# Side-chain swaps in an antibody Fv against a YokE-like PH domain protein

The target was a YokE-like PH domain-containing protein from Myroides.

Target sequence: MVFGLGHLFGSYELIHSSVNDEAVSFLILKGGEECGTLFISKSSRRMTYHIGRGRYFGKGSIDLKEVNFVYHKGRVSIQIQGSRTLVFKCSEEVYGVLDSVFD

Starting Fv, with heavy (H:) and light (L:) chains each numbered sequentially: VH: QVQLVQSGAEVKKPGSSVKVSCKASGGSLDYDYISWVRQAPGQGLEYLGEVQINFGVTNYNKKFKGRVTITADKSTSTAYMELSSLRSEDTAVYYCARQEAKGTIVEFPMSYWGQGTMVTVSS VL: DVVMTQSPLSLPVTLGQPASISCRSSQSLVTESGNSLLNWFQQRPGQSPRRLIYKASKRSSGVPDRFSGSGSGTDFTLKISRVEAEDVGVYYCMQDLEDPDTFGQGTKLEIK

Computed backbone of the complex, before any changes:
């Protein structure tokens, strides 16, 4: 099967979609196309993601205490303890929203 | 007060590889990167790439496409830079430097430097 | 790659006099928060580089206040208000906004 090449070669990016009393949500783009979501529940303190294509294809639900973030050069690295690291382009503003869950 | 201590000088033949180590000690490096910068004799500074000590995430200067491999061993707080297919123009002092984090954001580029490792490539 | 251009490349200065080094980037170095990601390094003869200035104007710990950085966007300046003998060396600007990190060619400061 031949796909458009964007999902094979484009980088992943987080953009902010919403924040409310219960959660912070992000859209995940790959090669500029929406391919998933990343969601953090404030009450349960869990990060949930669903990525519909590319090298990170799959979903996960992880307790925040098992997750570490680091921001460097326009990218967030999300380390899931004992598992893989997800790397996304994101703006400083988007990272600020993501990081705020540890306040 | 992080200190960066590099492995000793090396003499290599063209076509071979070299692997330089950089051991970090003192202070917390949970979110820091270690970058690699080289300087040919009498020349300026050139960035090669970097690695996050604990996460293993790398960034490379594409100029060295396929020739540079940067790794980290979090258990020893040591970063490694391997340069393959060596040429005479790769003769240089190779430095490691700390990309220092403030909290979870890397904010202070190259705040501390290793002592440098001379790599000489000659027939 | 972002090209960093320094001038002058050689800077002979009389002891006790001011010195000024210019750095230009081929593109803006300003972040969303308004900081310019421009750094200045000093390399004394036979030594490793040492960061003097980060974010265009912020002095690193332990750097004498006779060193100052200014500028924003694409045009930056390092000033030494009164040059001392220990200031001899090569000065580099570097940007860390865009991959890969890139340095200027260096400015060799000498006492004449």
């Amino acid at each position: 099967m031949v796909f458009g090449l964007g999902h094979l070669f484009g980088s992943y990016e987080l953009i902010h979609s919403s924040v409310n009393d219960e959660a912070v949500s992000f859209l995940i783009l790959k090669g500029g196309e929406e391919c998933g979501t990343l969601f953090i529940s404030k009450s349960s303190r869990r990060m949930t993601y669903h990525i519909g294509r590319g090298r990170y294809f799959g979903k996960g639900s992880i307790d925040l205490k098992e997750v570490n973030f680091v921001y460097h050069k326009g990218r967030v690295s999300i380390q899931i303890q004992g598992s893989r690291t997800l790397v996304f382009k994101c703006s400083e503003e988007v990272y600020g929203v993501l990081d705020s869950v540890f306040d | 007060q992080v200190q960066l201590v590099q492995s000793g000088a090396e003499v290599k033949k063209p076509g071979s590889s070299v692997k330089v180590s950089c051991k970090a000690s003192g202070g917390s490096l949970d979110y820091d990167y270690i970058s690699w910068v080289r300087q040919a004799p009498g020349q300026g500074l050139e960035y090669l790439g970097e690695v996050q000590i604990n996460f293993g995430v790398t960034n490379y200067n594409k100029k060295f496409k396929g020739r540079v491999t940067i790794t980290a061993d979090k258990s020893t707080s040591t970063a490694y830079m391997e340069l393959s297919s060596l040429r005479s123009e790769d003769t240089a002092v190779y430095y490691c430097a700390r990309q220092e984090a403030k909290g979870t954001i890397v904010e202070f580029p190259m705040s501390y430097w290793g002592q440098g490792t001379m790599v000489t490539v000659s027939s | 790659d972002v090209v960093m251009t320094q001038s002058p490349l050689s800077l002979p200065v009389t002891l006790g006099q001011p010195a000024s080094i210019s750095c230009r980037s081929s593109q803006s170095l300003v972040t969303e928060s308004g900081n310019s990601l421009l750094n200045w390094f000093q390399q004394r003869p036979g030594q490793s580089p040492r960061r003097l200035i980060y974010k265009a104007s912020k002095r690193s710990s332990g750097v004498p206040d006779r060193f100052s950085g200014s500028g924003s966007g694409t045009d930056f300046t390092l000033k030494i208000s009164r040059v001392e003998a220990e200031d001899v060396g090569v000065y580099y600007c570097m940007q860390d906004l865009e991959d890969p990190d890139t340095f200027g060619q260096g400015t060799k400061l000498e006492i004449k």

All structures and binding outcomes here were predicted by computation, and none was measured.

## Design 1: L:Thr31Ser and L:Glu32Pro

In CDR-L1, L:Thr31 grazed target Glu92, while L:Glu32 brushed target Ser91, Glu92 and Glu93. As a variant of the starting baseline, the double swap was predicted to be an equally effective binder and was not kept. The serine made no lasting contact and the proline only grazed Glu92, suggesting that the original side chains contributed little.

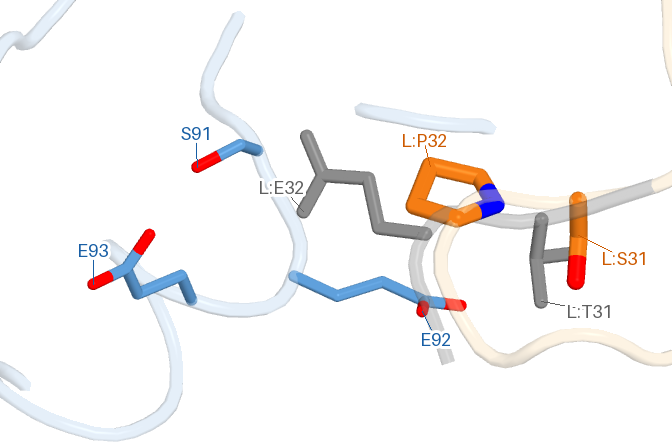
L:Thr31Ser and L:Glu32Pro near target Ser91, Glu92 and Glu93, with old side chains gray, new ones orange and target residues blue. Dashes in these pictures mark polar contacts in a single prediction; a bond that most other predictions lack is treated as absent in the text.

## Design 2: H:Glu50Lys and H:Gln99Asn

H:Glu50 in CDR-H2 lay against target His72 and Lys73, hydrogen-bonding to the first and forming a salt bridge with the second. H:Gln99 in CDR-H3 lightly touched both. Under these swaps, predicted affinity went down sharply, and the baseline stood. The complex could not be modelled reliably. Repulsion between the new lysine and target Lys73 was a plausible cause, although the swaps were not separated.

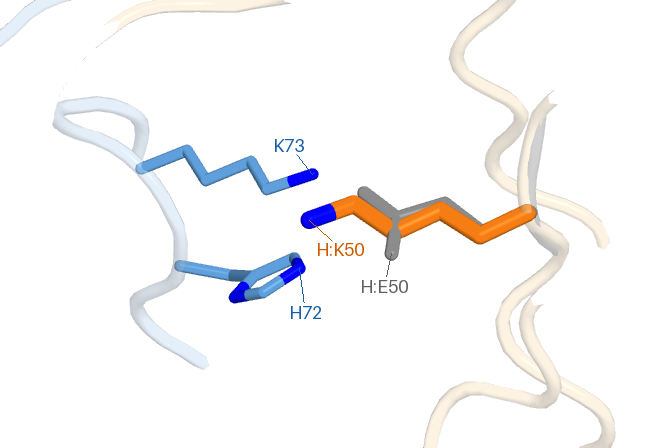
H:Glu50Lys, overlaid on the earlier pose, with target His72 and Lys73.

## Design 3: H:Thr104Trp

H:Thr104 in CDR-H3 paired its backbone with that of target Tyr71 and hydrogen-bonded to target Tyr95. Tryptophan, when placed in the baseline, shifted predicted binding very unfavorably and was dropped. No dependable pose emerged. The large indole probably could not fit where the two backbones approached so closely.

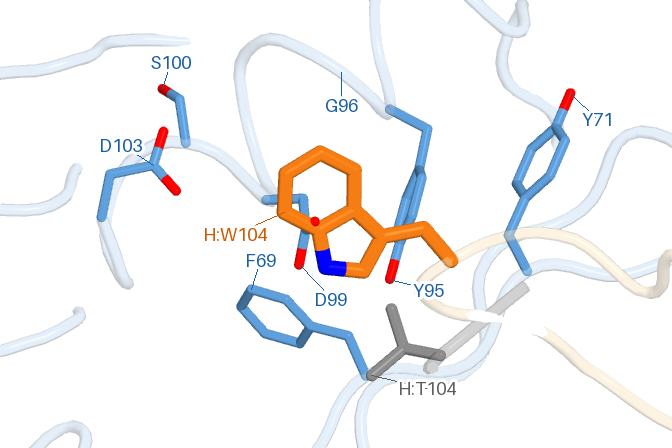
H:Thr104Trp, overlaid on the earlier pose, with target residues including Tyr71, Tyr95 and Asp99.

## Design 4: H:Val106His and L:Asp101Trp

H:Val106 in CDR-H3 shared a backbone hydrogen bond with target Tyr71 and rested on His72. L:Asp101 in CDR-L3 formed a salt bridge with target Lys73. With both swaps on the binder, computed affinity decreased greatly relative to the baseline, which was retained. The binding geometry was uncertain, so the lost negative charge, added bulk at either site, or both could have been responsible.

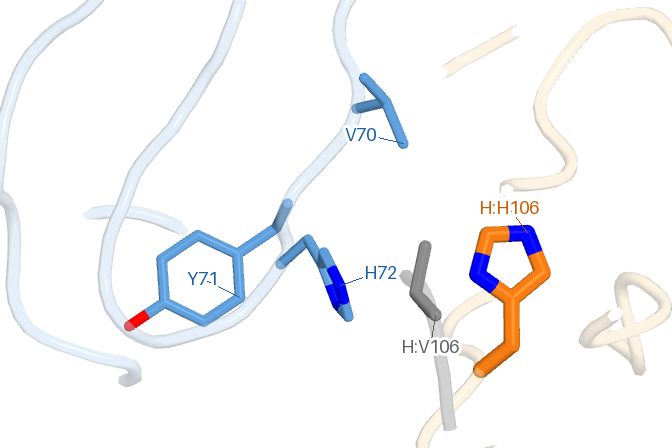
H:Val106His, overlaid on the earlier pose, with target Val70, Tyr71 and His72.

## Design 5: H:Tyr33Phe

H:Tyr33 in CDR-H1 leaned against target His72. The phenylalanine variant outperformed the baseline in predicted binding and replaced it. The new ring still met His72, so the contacts did not explain the gain. Removing a hydroxyl may have lowered the cost of excluding water.

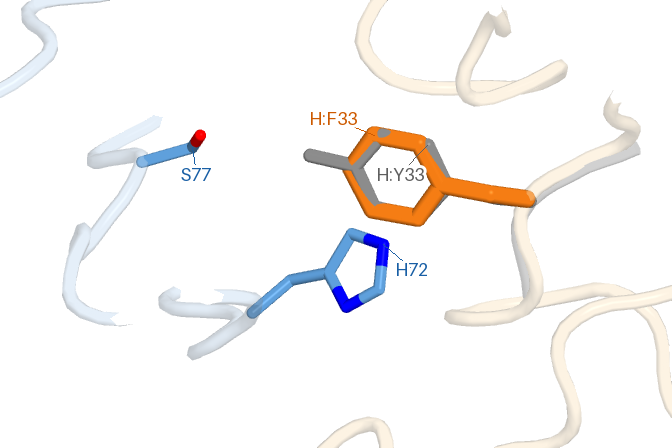
H:Tyr33Phe with target His72 and Ser77.

## Design 6: H:Phe55Thr

H:Phe55 in CDR-H2 spread across target strand residues Asn68, Phe69, Val70, Ser77 and Gln79. The threonine variant was predicted to be a much weaker binder than the baseline and was discarded. It could not be placed on the target with confidence. A small, polar side chain presumably failed to cover the surface that the ring had buried.

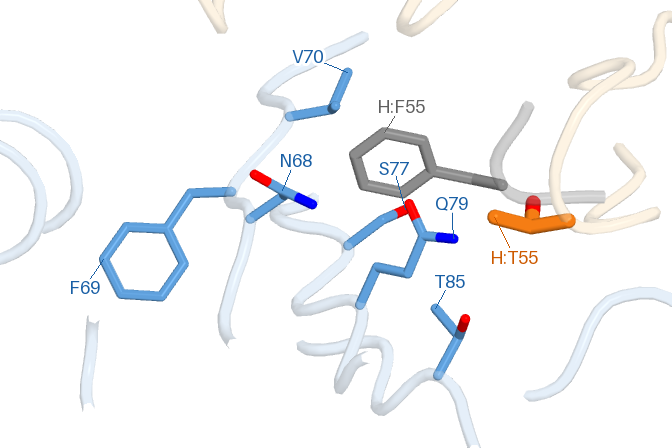
H:Phe55Thr with target Asn68, Phe69, Val70, Ser77, Gln79 and Thr85.

## Design 7: L:Asp96Tyr

L:Asp96 in CDR-L3 made only glancing contact with target Lys73. Under the swap to tyrosine, modelled affinity went down, so aspartate stayed. Tyrosine touched Lys73 just as lightly, leaving no explanation in the contacts. Because charges act at a distance, the aspartate may have attracted the lysine without a direct salt bridge.

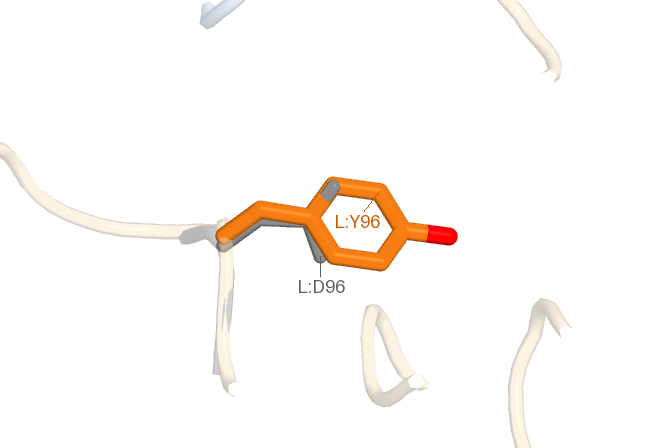
L:Asp96Tyr, with no target residue near enough to be drawn.

## Design 8: H:Phe33Pro and L:Thr31His

H:Phe33 rested on target His72, and L:Thr31 skimmed target Glu92. Placed together in the baseline, these swaps shifted predicted binding far downward, and neither was kept. No trustworthy complex was obtained. Proline removed the aromatic ring and may have distorted CDR-H1, but the histidine could also have contributed.

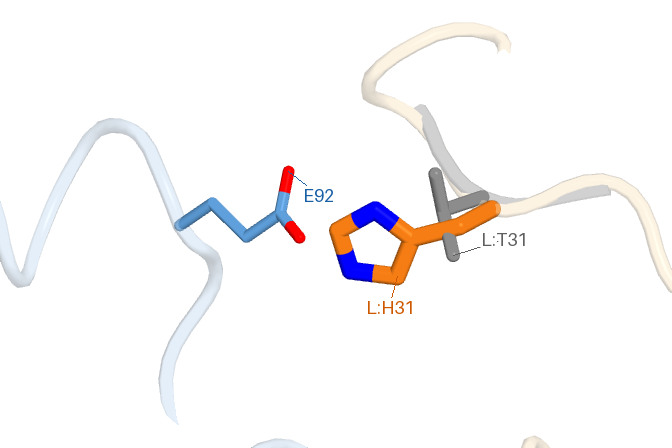
L:Thr31His, overlaid on the earlier pose, with target Glu92.

## Design 9: H:Glu50Arg

H:Glu50 held target His72 by a hydrogen bond and Lys73 by a salt bridge. With arginine at this position, computed affinity decreased steeply relative to the baseline, and glutamate remained. Although the pose was unresolved, the loss could be traced to this position alone. A long, positive side chain probably repelled or crowded Lys73.

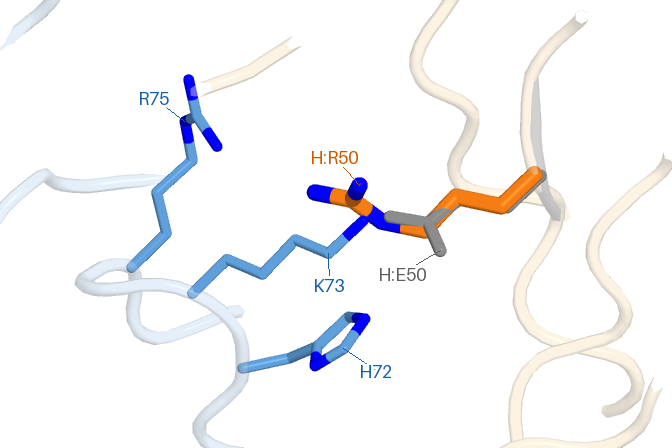
H:Glu50Arg, overlaid on the earlier pose, with target His72, Lys73 and Arg75.

## Design 10: H:Ile105Arg

H:Ile105 in CDR-H3 nestled against target Tyr71 and Tyr95. The arginine variant's predicted binding surpassed that of the baseline, and the swap was carried forward.

Arginine kept both tyrosine contacts and reached Glu92 on a target helix to form a salt bridge. Its hydrocarbon stem apparently stood in for isoleucine while its tip added charge pairing. Nearby, H:Thr104 gained contact with target Phe69 and a hydrogen bond to target Asp99. L:Glu32 settled against target Glu92 and was no longer close to the like charge of Glu93.

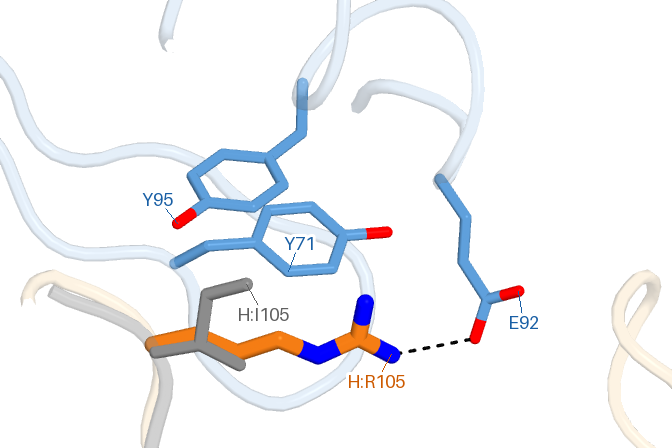
H:Ile105Arg with target Tyr71, Glu92 and Tyr95.

## Design 11: H:Phe33Tyr and H:Arg105Val

H:Phe33 now touched target Val70 and His72, while H:Arg105 engaged target Tyr71, Glu92 and Tyr95. This variant of the baseline was predicted to be a far weaker binder and was set aside. Tyrosine kept only the His72 contact, and valine met the target tyrosines but lost Glu92. L:Glu32 gained a hydrogen bond to the backbone of target Glu93. Both swaps probably mattered, since each removed a residue that had helped when introduced alone.

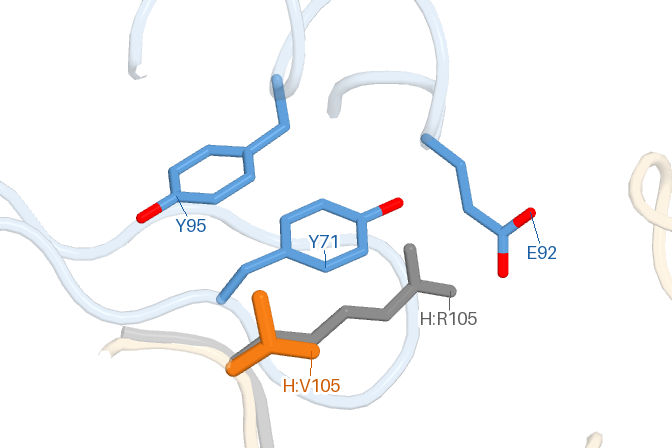
H:Arg105Val with target Tyr71, Glu92 and Tyr95.

## Design 12: H:Glu50Gln

This swap replaced H:Glu50, the partner of target His72 and Lys73, with a neutral residue of similar shape. Predicted affinity went down, and the baseline was unchanged. Glutamine preserved the hydrogen bond to His72, but Lys73 lost both this salt bridge and its hydrogen bond with framework residue H:Tyr47. L:Glu32 again bonded to the backbone of target Glu93. Charge likely mattered at H:50, since neutralizing it hurt and reversing it had hurt more.

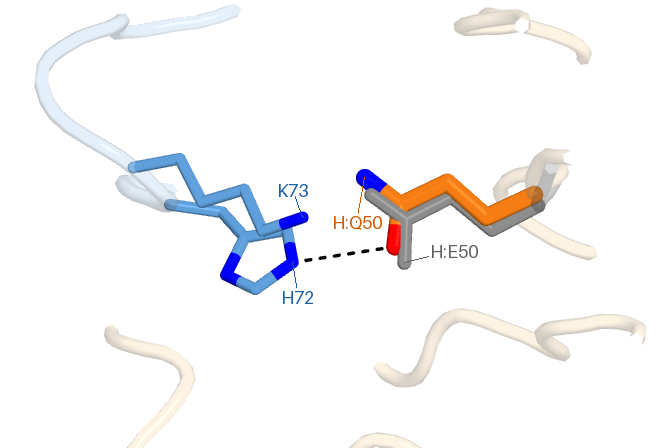
H:Glu50Gln with target His72 and Lys73.

## Design 13: L:Thr31Ser

L:Thr31 sat at the fringe of the interface, just reaching target Glu92. Serine, when placed alone in the baseline, left predicted binding about where it was and was not adopted. It made the same faint contact, so the threonine methyl group appeared dispensable.

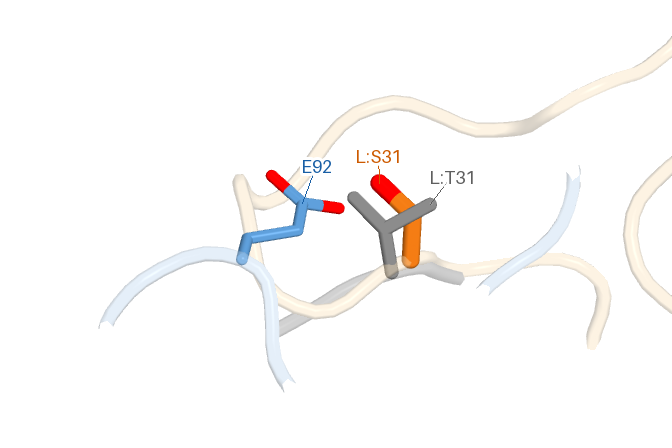
L:Thr31Ser with target Glu92.

## Design 14: H:Tyr31Arg and H:Thr58Ile

H:Tyr31 in CDR-H1 lay against target Phe69 and Val70, whereas H:Thr58 in CDR-H2 had no persistent target contact. With both swaps on the binder, computed affinity increased, and this design became the baseline.

Arginine kept the Val70 contact and hydrogen-bonded to target Asn68 and the backbone of Phe69, while isoleucine did not engage the target. Hydrogen bonds also appeared from H:Asp30 to target Asn68 and from H:Asn54 to target Gln79. H:Phe55 reached target Ile78, although H:Phe33 lost Val70. Arginine's ability to donate hydrogen bonds to this strand made it the likelier contributor, but neither swap was tried alone.

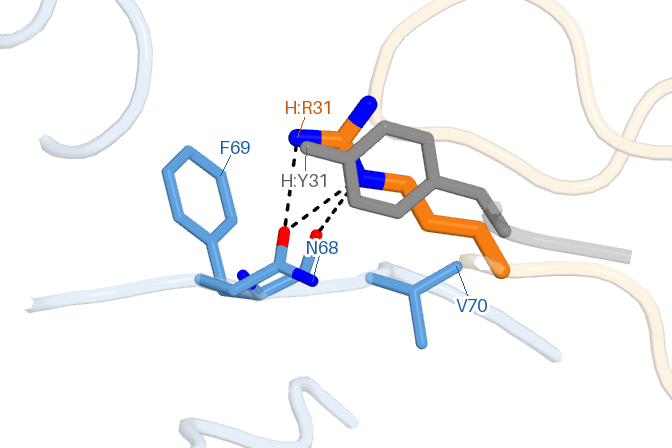
H:Tyr31Arg with target Asn68, Phe69 and Val70.

## Design 15: H:Val57Thr

H:Val57 in CDR-H2 loosely touched target Phe9, Ser77, Thr85 and Val87. The threonine variant's predicted binding paralleled that of the baseline, so valine stayed. Threonine formed a hydrogen bond to Ser77, which perhaps only repaid the cost of taking its hydroxyl out of water.

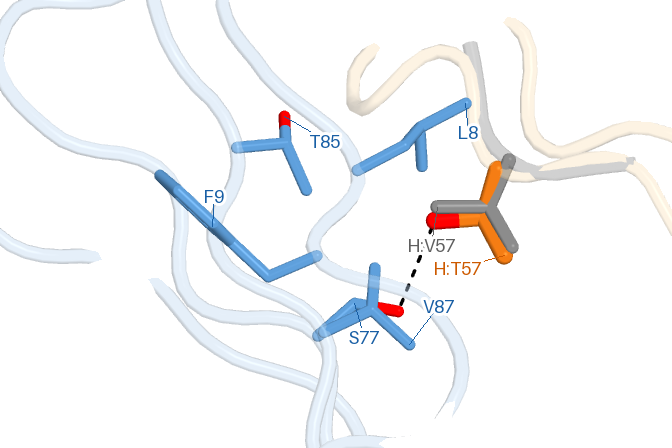
H:Val57Thr with target Leu8, Phe9, Ser77, Thr85 and Val87.

## The final design: H:Tyr31Arg, H:Tyr33Phe, H:Thr58Ile and H:Ile105Arg

Design 14 was the best overall. It was predicted to bind far better than the starting Fv, and its interface was modelled with confidence.

Final sequence: VH: QVQLVQSGAEVKKPGSSVKVSCKASGGSLDRDFISWVRQAPGQGLEYLGEVQINFGVINYNKKFKGRVTITADKSTSTAYMELSSLRSEDTAVYYCARQEAKGTRVEFPMSYWGQGTMVTVSS VL: DVVMTQSPLSLPVTLGQPASISCRSSQSLVTESGNSLLNWFQQRPGQSPRRLIYKASKRSSGVPDRFSGSGSGTDFTLKISRVEAEDVGVYYCMQDLEDPDTFGQGTKLEIK

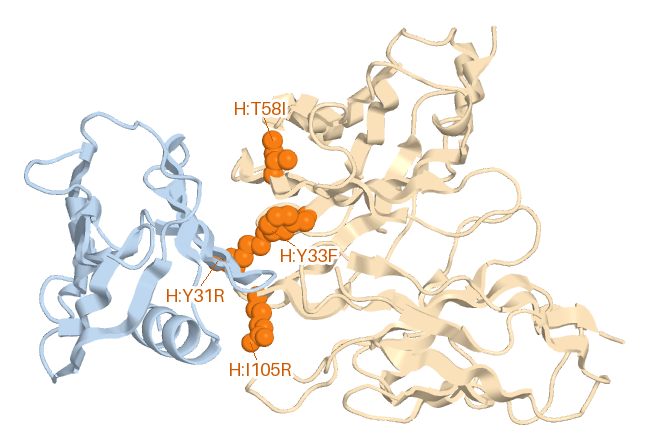
The final complex, with the target pale blue, the binder pale orange and the side chains that differ from the start as orange spheres.

## What the target wanted from a binder

The predictions favored negative charge around target Lys73, supplied directly by H:Glu50, L:Asp99 and L:Asp101, and perhaps more distantly by L:Asp96. They also favored phenylalanine at H:55, across the target strands, and at H:33, against target His72.

In CDR-H3, the preferred arrangement had compact H:Thr104 and H:Val106 bonded to the backbone of target Tyr71, with H:Arg105 lying along target Tyr71 and Tyr95 to reach Glu92. A hydrogen-bonding arginine at H:31, near target Asn68, was also favored, though only tested alongside H:Ile58.

The modelled losses argued against neutralizing or reversing the acidic charges near Lys73, putting a bulky ring at H:104, or replacing the ring at H:55 with a small polar group. Conservative swaps at the lightly engaged L:31 and H:57 made little predicted difference.